The target was a bacterial acyltransferase, in a sequence that may represent just one domain of the enzyme. Its binding site lay mainly near the N-terminus, on short strands and their flanking loops, with a further loop supplied from later in the chain.

Target sequence: MNTYPRLFEIKESAILMPNILFRFDVPRENDKCVFIGEDCIINCQFIFESRDGCIKIGNRSFINGGTRLISRTQITIGNDVTIAWGCTIYDHDSHSLNWEARVEDMKQQLADYRSGNNMVLNKNWDTVNSKPITIEDKVWIGFDSVILKGVTIGEGAVVGAKSVVTKDVEPWTVVAGNPARVIKRIDQERK

Starting design, a 65-residue minibinder: GAILTVERLSRTSHLVTIRNGRIVVEIIFNMIRSAEVEPGDEPNVFRIRVIDVEGKEKTYDVDIQ

Modelled complex:
């Protein structure tokens, strides 16, 4: 009787900055869509443009303001991750490479808007590619960087500021640029 | 106690704000005609009831702990 879907699972020790925002462009049908572990400091926007999507953040991770996490499938961020200002982590293409499909999307958006509805109300997601993003432990993503669908950023990697990451990044490397390329390797601490 | 507010941003968009101690959570719901927020059945749980653009009611709990 009093069992309803829980939208979030956020550990008590996580610090949510006052300007944190969750945005649902359509009502959810799924259970929990945001998971935040222990001892995080989070100052970002969680954006769900479709009925699906899930964002998971591990422990002791830091996400600074202006960053947008936009999910239709899954974004997984590990432990001890640092994501600087103004990044975009986006697990789907938003639109099709097929221009005719984009024309249909625009017609639908105009119709929805003119009827007083959200512009993504009747969006056809079948023409949009989505693929999970994984940011492994100890990664540092420099400010204003973009992480695109399907990318795995390996443990301990560093993404230089204003980079666009379109392919997997090997652990313990520094990548930069658009598209991002390896610029050096990081010596790991011996354990 | 918690401070719970709902602000209508447009005909189909509403901002729910939950202040629970030092924690402030803002949630934007689109494609809904109305929203209400109230304390849930457990400490630090809050219940959000929305009426979507088709007139269907959906209810969610959020755990702010």
């Amino acid at each position: 009787m009093n069992t309803y879907p829980r939208l979030f699972e956020i550990k008590e020790s996580a610090i949510l900055m006052p300007n944190i925002l969750f945005r649902f462009d359509v009502p959810r049908e799924n259970d929990k869509c945001v998971f935040i572990g222990e001892d995080c400091i989070i100052n970002c926007q969680f954006i769900f443009e479709s009925r699906d999507g899930c964002i998971k953040i591990g422990n002791r991770s830091f996400i600074n303001g202006g960053t947008r996490l936009i999910s239709r499938t899954q974004i997984t961020i590990g432990n001890d991750v640092t994501i600087a200002w103004g990044c975009t982590i986006y697990d789907h293409d938003s639109h099709s490479l097929n221009w005719e499909a984009r024309v249909e999307d625009m017609k639908q958006q105009l119709a929805d808007y003119r009827s007083g509805n959200n512009m993504v109300l009747n969006k056809n997601w079948d023409t949009v590619n989505s693929k999970p993003i994984t940011i492994e432990d100890k990664v540092w993503i420099g400010f204003d960087s973009v992480i695109l669908k399907g990318v795995t950023i390996g443990e301990g990697a560093v993404v230089g500021a204003k980079s666009v990451v379109t392919k997997d990044v090997e652990p313990w490397t520094v990548v930069a640029g658009n598209p991002a390329r390896v610029i050096k390797r990081i010596d790991q601490e011996r354990k | 106690g918690a401070i719970l507010t709902v602000e209508r941003l447009s005909r189909t968009s509403h901002l729910v704000t939950i202040r629970n101690g030092r924690i402030v959570v803002e949630i934007i719901f689109n494609m809904i005609r109305s929203a209400e927020v109230e304390p849930g059945d457990e400490p630090n749980v809050f219940r959000i009831r929305v009426i979507d653009v088709e007139g269907k009611e959906k209810t969610y709990d959020v755990d702010i702990q």

All structures here were predicted, and every effect on binding came from a computed assessment of the interface, with no experiment behind it.

At the start, binder strand 3 paired with the backbone of target F22 and F24, while binder strand 6 paired with target P5 and L7. Each round made changes to the working design, the best binder up to that point, and was compared with it.

Round 1 combined R11P and I23L, and predicted binding was essentially unchanged. In a binder loop, R11 had touched target G116 and hydrogen-bonded to its backbone, whereas proline made no lasting contact. On strand 3, L23 rested against target L16, which isoleucine had only grazed. Either the loss and gain offset each other or neither mattered much. Neither change was kept.

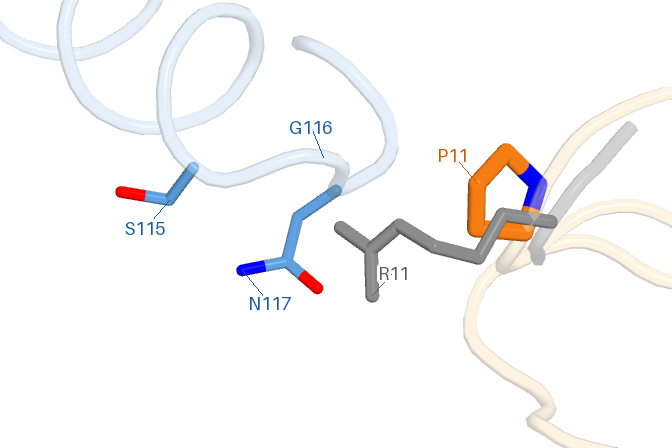
R11P beside target S115, G116 and N117, with the old side chain in gray, the new one in orange and target residues in blue. In every panel, a dashed line is a polar contact in that particular model; only those that persist from model to model count as bonds in the text.

With I32L and K58G in round 2, predicted affinity fell sharply. K58, on strand 6, had lain against target P27 and formed a salt bridge with target E29. Glycine offered neither contact, and it also tends to destabilize strands. In the loop, L32 lost the faint touch that isoleucine had made with P27. Stripping the side chain from position 58 was the likelier cause, though it was not tested alone. The starting design stayed in place.

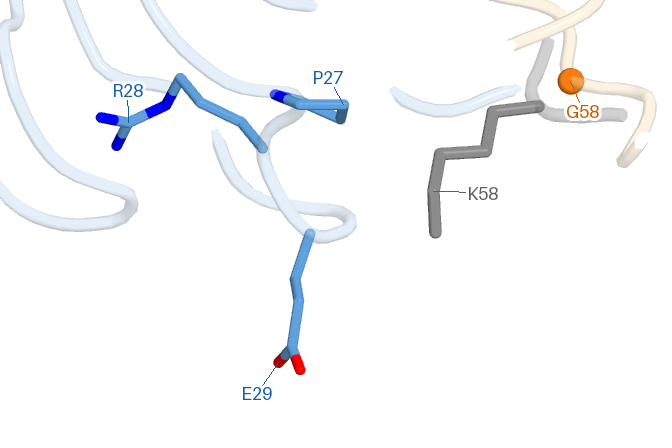
K58G near target P27, R28 and E29.

Round 3 brought D61G and Q65H, which improved predicted binding. On strand 6, G61 gave up the aspartate's contact with target Y4 but extended the backbone pairing from target P5 and L7 to F8. At the binder's C-terminus, H65 made a backbone hydrogen bond with target I10, where glutamine had leaned on target E12. Longer pairing may have outweighed the loss of binder K58's contacts with P27 and E29. Both changes entered the working design.

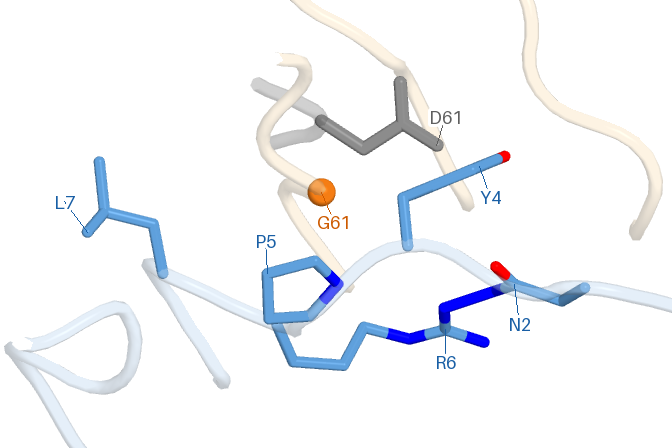
D61G alongside target N2, Y4, P5, R6 and L7.

After I27N and K58R in round 4, the binder was far less likely to bind, by the model. No reliable pose emerged, so the new contacts could not be read. Binder I27, on strand 3, had nestled among target F8, F22 and F24, and K58 had by then been paired with target D31. Arginine preserved the positive charge, but asparagine offered a polar amide to an aromatic patch, making I27N the stronger suspect. Both were discarded.

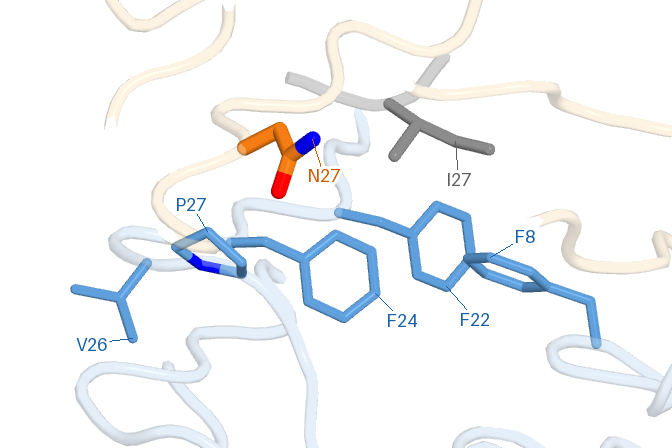
I27N with target F8, F22, F24, V26 and P27, the variant superimposed on the earlier design's pose.

Round 5 tried R22K, I28N and G61P, and predicted binding was greatly reduced. On strand 3, I28 had covered target L21 and R23 and paired with F22 and F24. Asparagine kept the F24 pairing and touched target D25 instead. P61 rested on target Y4 and P5 but lost its backbone bonds, consistent with proline having no amide hydrogen to donate. The binder shifted, and its loop residue 22, previously free of steady contact, reached target P18, N19 and I20. That apparently could not compensate for disruption of both strands, and the changes were dropped.

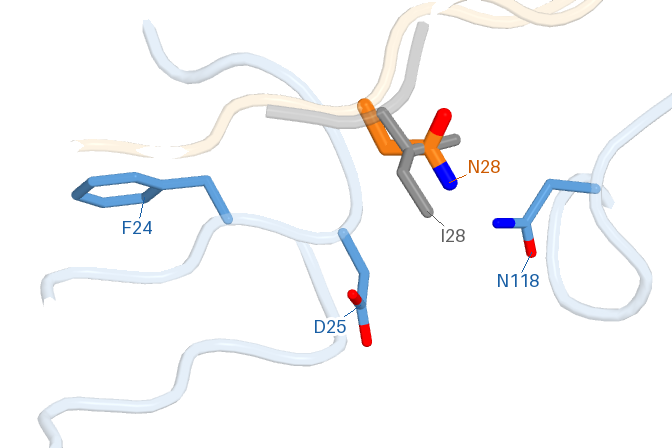
I28N near target F24, D25 and N118, with the old binder superimposed on the new pose.

E26R and I27V, in round 6, left predicted affinity about level. R26 preserved the strand 3 pairing with target F22 and added a hydrogen bond to the backbone of target P18. Valine still reached target F8, F22 and F24, suggesting that a slightly smaller branched hydrophobe could serve this patch. The working design remained that of round 3.

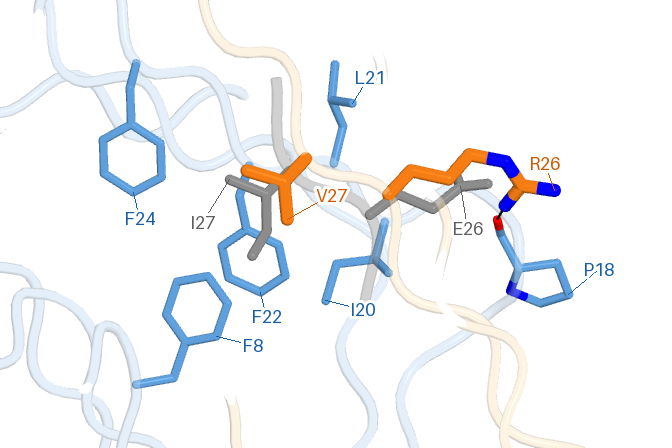
E26R and I27V among target F8, P18, I20, L21, F22 and F24.

In round 7, V25I, E26I and I27V together reduced predicted binding. I25 reached target F8 and I10 in addition to F22, while positions 26 and 27 held their earlier contacts. Elsewhere, binder G61 lost its pairing with F8 and binder D52 came away from target P27. Since V27 had been tolerated in round 6, the new isoleucines were more suspect, perhaps through crowding, although their own contacts showed no clear defect. None was retained.

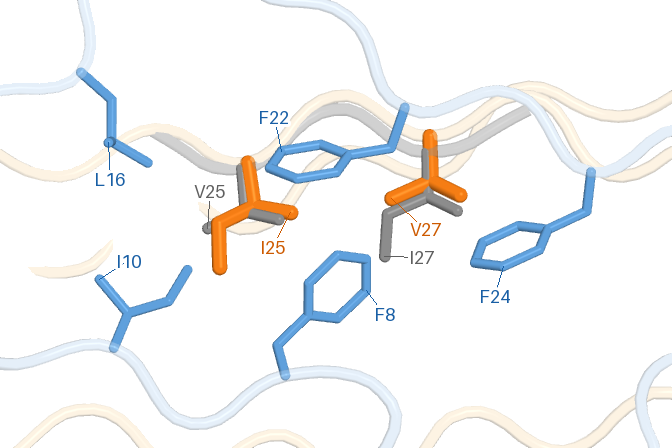
I27V and V25I facing target F8, I10, L16, F22 and F24.

Predicted affinity rose in round 8, with K58F and G61D. Phenylalanine traded the lysine's salt bridge to target D31 for packing against target P27 and E29, and binder K56 formed a salt bridge with E29. An aromatic face suits a proline ring and the aliphatic part of a glutamate, which plausibly explained the gain. D61 restored the starting residue and still paired with target P5 and L7, though no longer F8, so that extra pairing seemed dispensable. Both changes were carried forward.

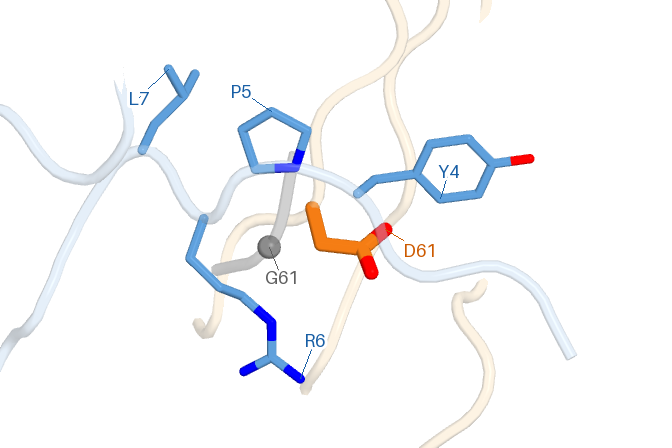
G61D next to target Y4, P5, R6 and L7.

Round 9 introduced M31S, I32V and T59I, and the result was more likely to bind, by the model. In the loop after strand 3, methionine had reached target N118 and M119. The smaller serine hydrogen-bonded to the backbone of target D25 and touched V26. V32 settled onto target P27, which isoleucine had only brushed. On strand 6, I59 met target Y4 as threonine had, but with a wholly nonpolar side chain. Any of these could have helped, and all three joined the working design.

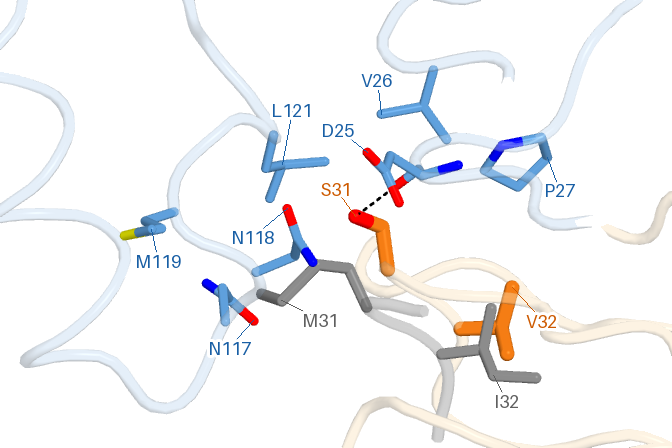
M31S and I32V with target D25, V26, P27, N117, N118, M119 and L121.

F58Y and D63E made little difference to predicted binding in round 10. Tyrosine stayed on target P27 and R28 but lacked the contact that phenylalanine also made with E29. Further along strand 6, glutamate preserved the salt bridge to target R6. Both changes conserved the local chemistry, which probably explained the tie, and neither was adopted.

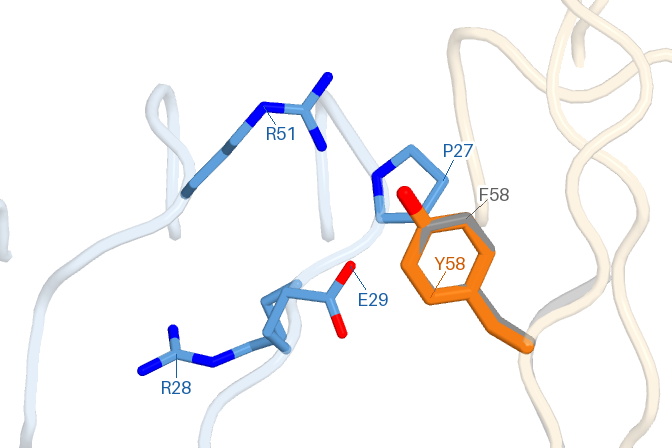
F58Y beside target P27, R28, E29 and R51.

Round 11 paired S31N with F58K, and predicted affinity fell. Lysine formed a salt bridge with target E29 but gave up the ring's packing across P27, R28 and E29. N31 hydrogen-bonded to target N117 in place of D25. The binder also slid, pulling its I27 away from target F8 and F22 and its I28 off target L21. The new polar contacts seemed a poor exchange for that packing, so the round 9 design was retained.

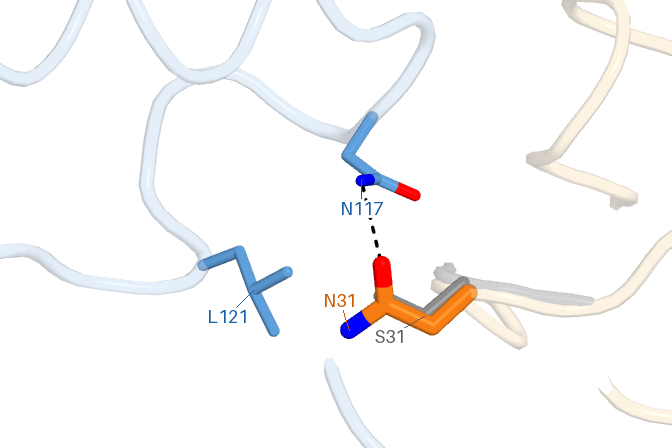
S31N near target N117 and L121, with the old binder overlaid on the new pose.

When S31N was combined with V50L in round 12, predicted binding held roughly steady. Here asparagine kept serine's hydrogen bond to the target D25 backbone, added one to the N118 backbone, and touched N118 and L121 in place of V26. On binder strand 5, leucine reached target P27, where valine had made no stable contact. Asparagine could thus be accommodated, which pointed toward F58K as the liability in round 11. The working design did not change.

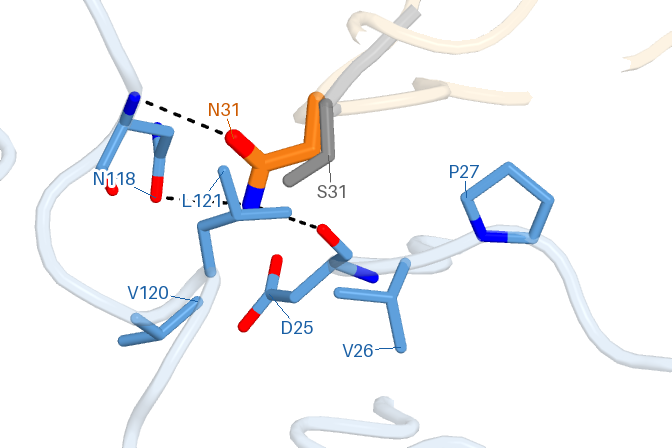
S31N among target D25, V26, P27, N118, V120 and L121.

In round 13, T12S and N30D gave a binder about equally likely to bind, by the model. Loop residue S12 kept threonine's hydrogen bond to the target G116 backbone. On strand 3, D30 still paired with target F24, but its hydrogen bond to target D25 gave way to a close approach of like charges. A new hydrogen bond to target N118 may have offset the repulsion. These changes were set aside.

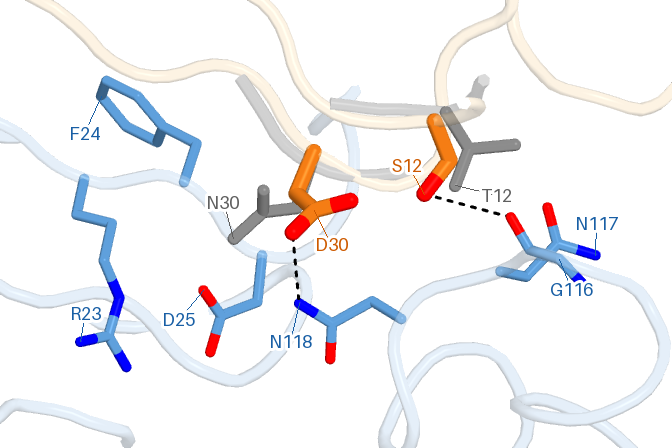
N30D and T12S with target R23, F24, D25, G116, N117 and N118.

Predicted binding was reduced in round 14 by S31D, R47N and I59M. D31 left target D25 and V26 for N118 and L121, hydrogen-bonding to the N118 backbone. N47, on strand 5, and M59 both still touched target Y4. An added negative charge near D25, or a poorer fit around the tyrosine, might have been responsible, but the contacts did not settle the cause. The changes were not kept.

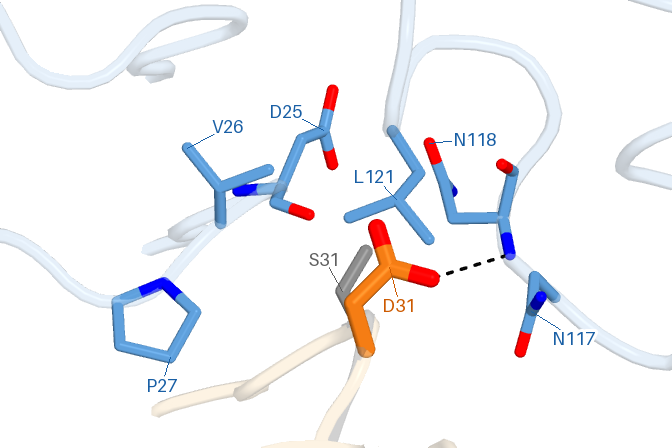
S31D near target D25, V26, P27, N117, N118 and L121.

Round 15 made the changes H14A, F58K and I59S, and predicted affinity fell steeply. The binder took a different pose, in which K58 and S59 had no steady contact in place of the earlier packing on target P27, R28, E29 and Y4. Position 14, on strand 2, had no lasting contact with the target before or after, so any effect there was presumably indirect. All three were rejected.

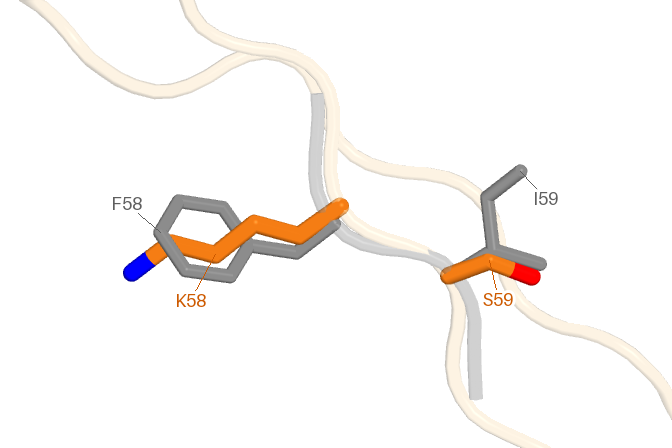
F58K and I59S with the old binder overlaid on the new pose, where no target residue lies near enough to be drawn.

With I27Y and H65K, round 16 was much less likely to bind, by the model. Tyrosine touched target F24 but lost F8 and F22, and terminal K65 left target E12 to skim R6 and F8. The binder moved, and its I28 no longer paired with F22. Tyrosine was probably too bulky for the space isoleucine had filled, although H65K may have contributed. The working design stood.

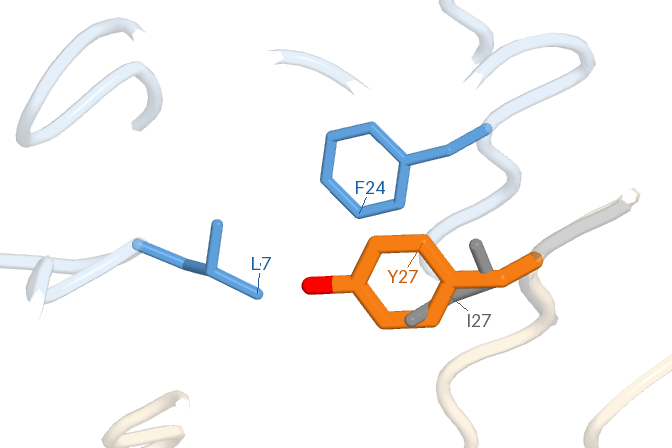
I27Y beside target L7 and F24, with the old binder superimposed on the new pose.

Round 17 tested F58K and I59S alone, and they reduced predicted binding. Lysine touched target P27 and formed a salt bridge with E29, but it did not cover R28, and binder K56 lost its own bridge to E29. Serine still met target Y4, with less nonpolar surface to offer. The decline was milder than in round 15, implying that H14A had added to the damage there, possibly by disturbing the binder's fold. Neither change was adopted.

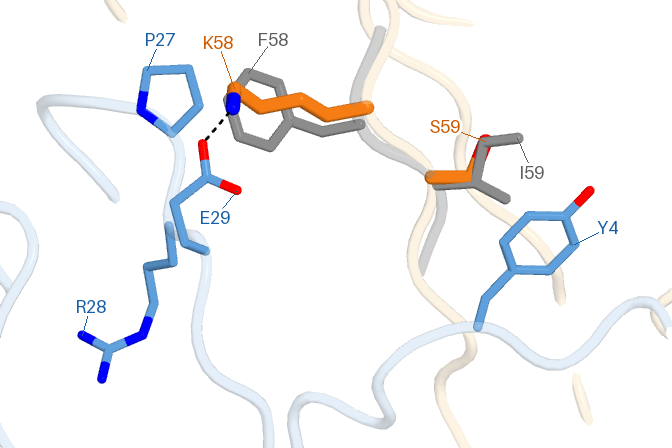
F58K and I59S against target Y4, P27, R28 and E29.

The best design overall was the one from round 9, carrying M31S, I32V, K58F, T59I and Q65H. Its predicted binding was greatly improved over the start, and its interface was modelled with confidence.

Final sequence: GAILTVERLSRTSHLVTIRNGRIVVEIIFNSVRSAEVEPGDEPNVFRIRVIDVEGKEFIYDVDIH

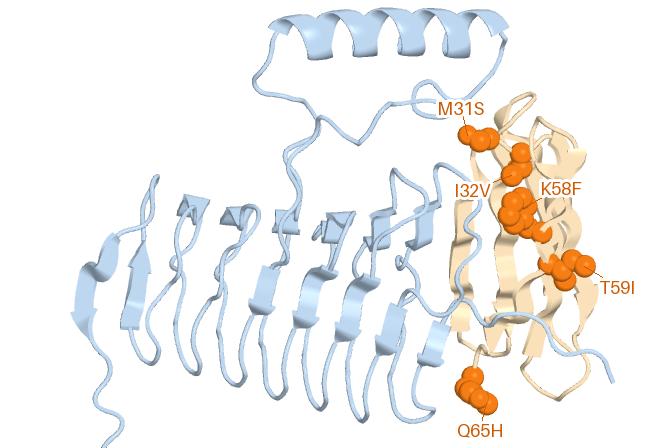
The whole final complex, with the target in pale blue, the binder in pale orange and side chains that differ from the start as orange spheres.

For this target, the predictions favor two paired binder strands, with positions 26, 28 and 30 bonded to the backbone of target F22 and F24, and position 61 to that of target P5 and L7. They favor isoleucine or valine at binder position 27 against target F8, F22 and F24, and isoleucine at 28 over target L21 and R23. Binder position 58 did best with an aromatic ring across target P27 and R28, leaving K56 to meet target E29. The preferred binder also had isoleucine at 59 on target Y4, a neutral polar residue at 31 near target D25, valine at 32 on target P27, and an acid at 63 facing target R6.

Although the changes were always tested in combination, the predictions argue against asparagine or tyrosine at binder position 27, asparagine at 28, proline at 61, and glycine or lysine in place of the ring at 58. They also counsel against trimming binder H14, even though it made no steady contact with the target.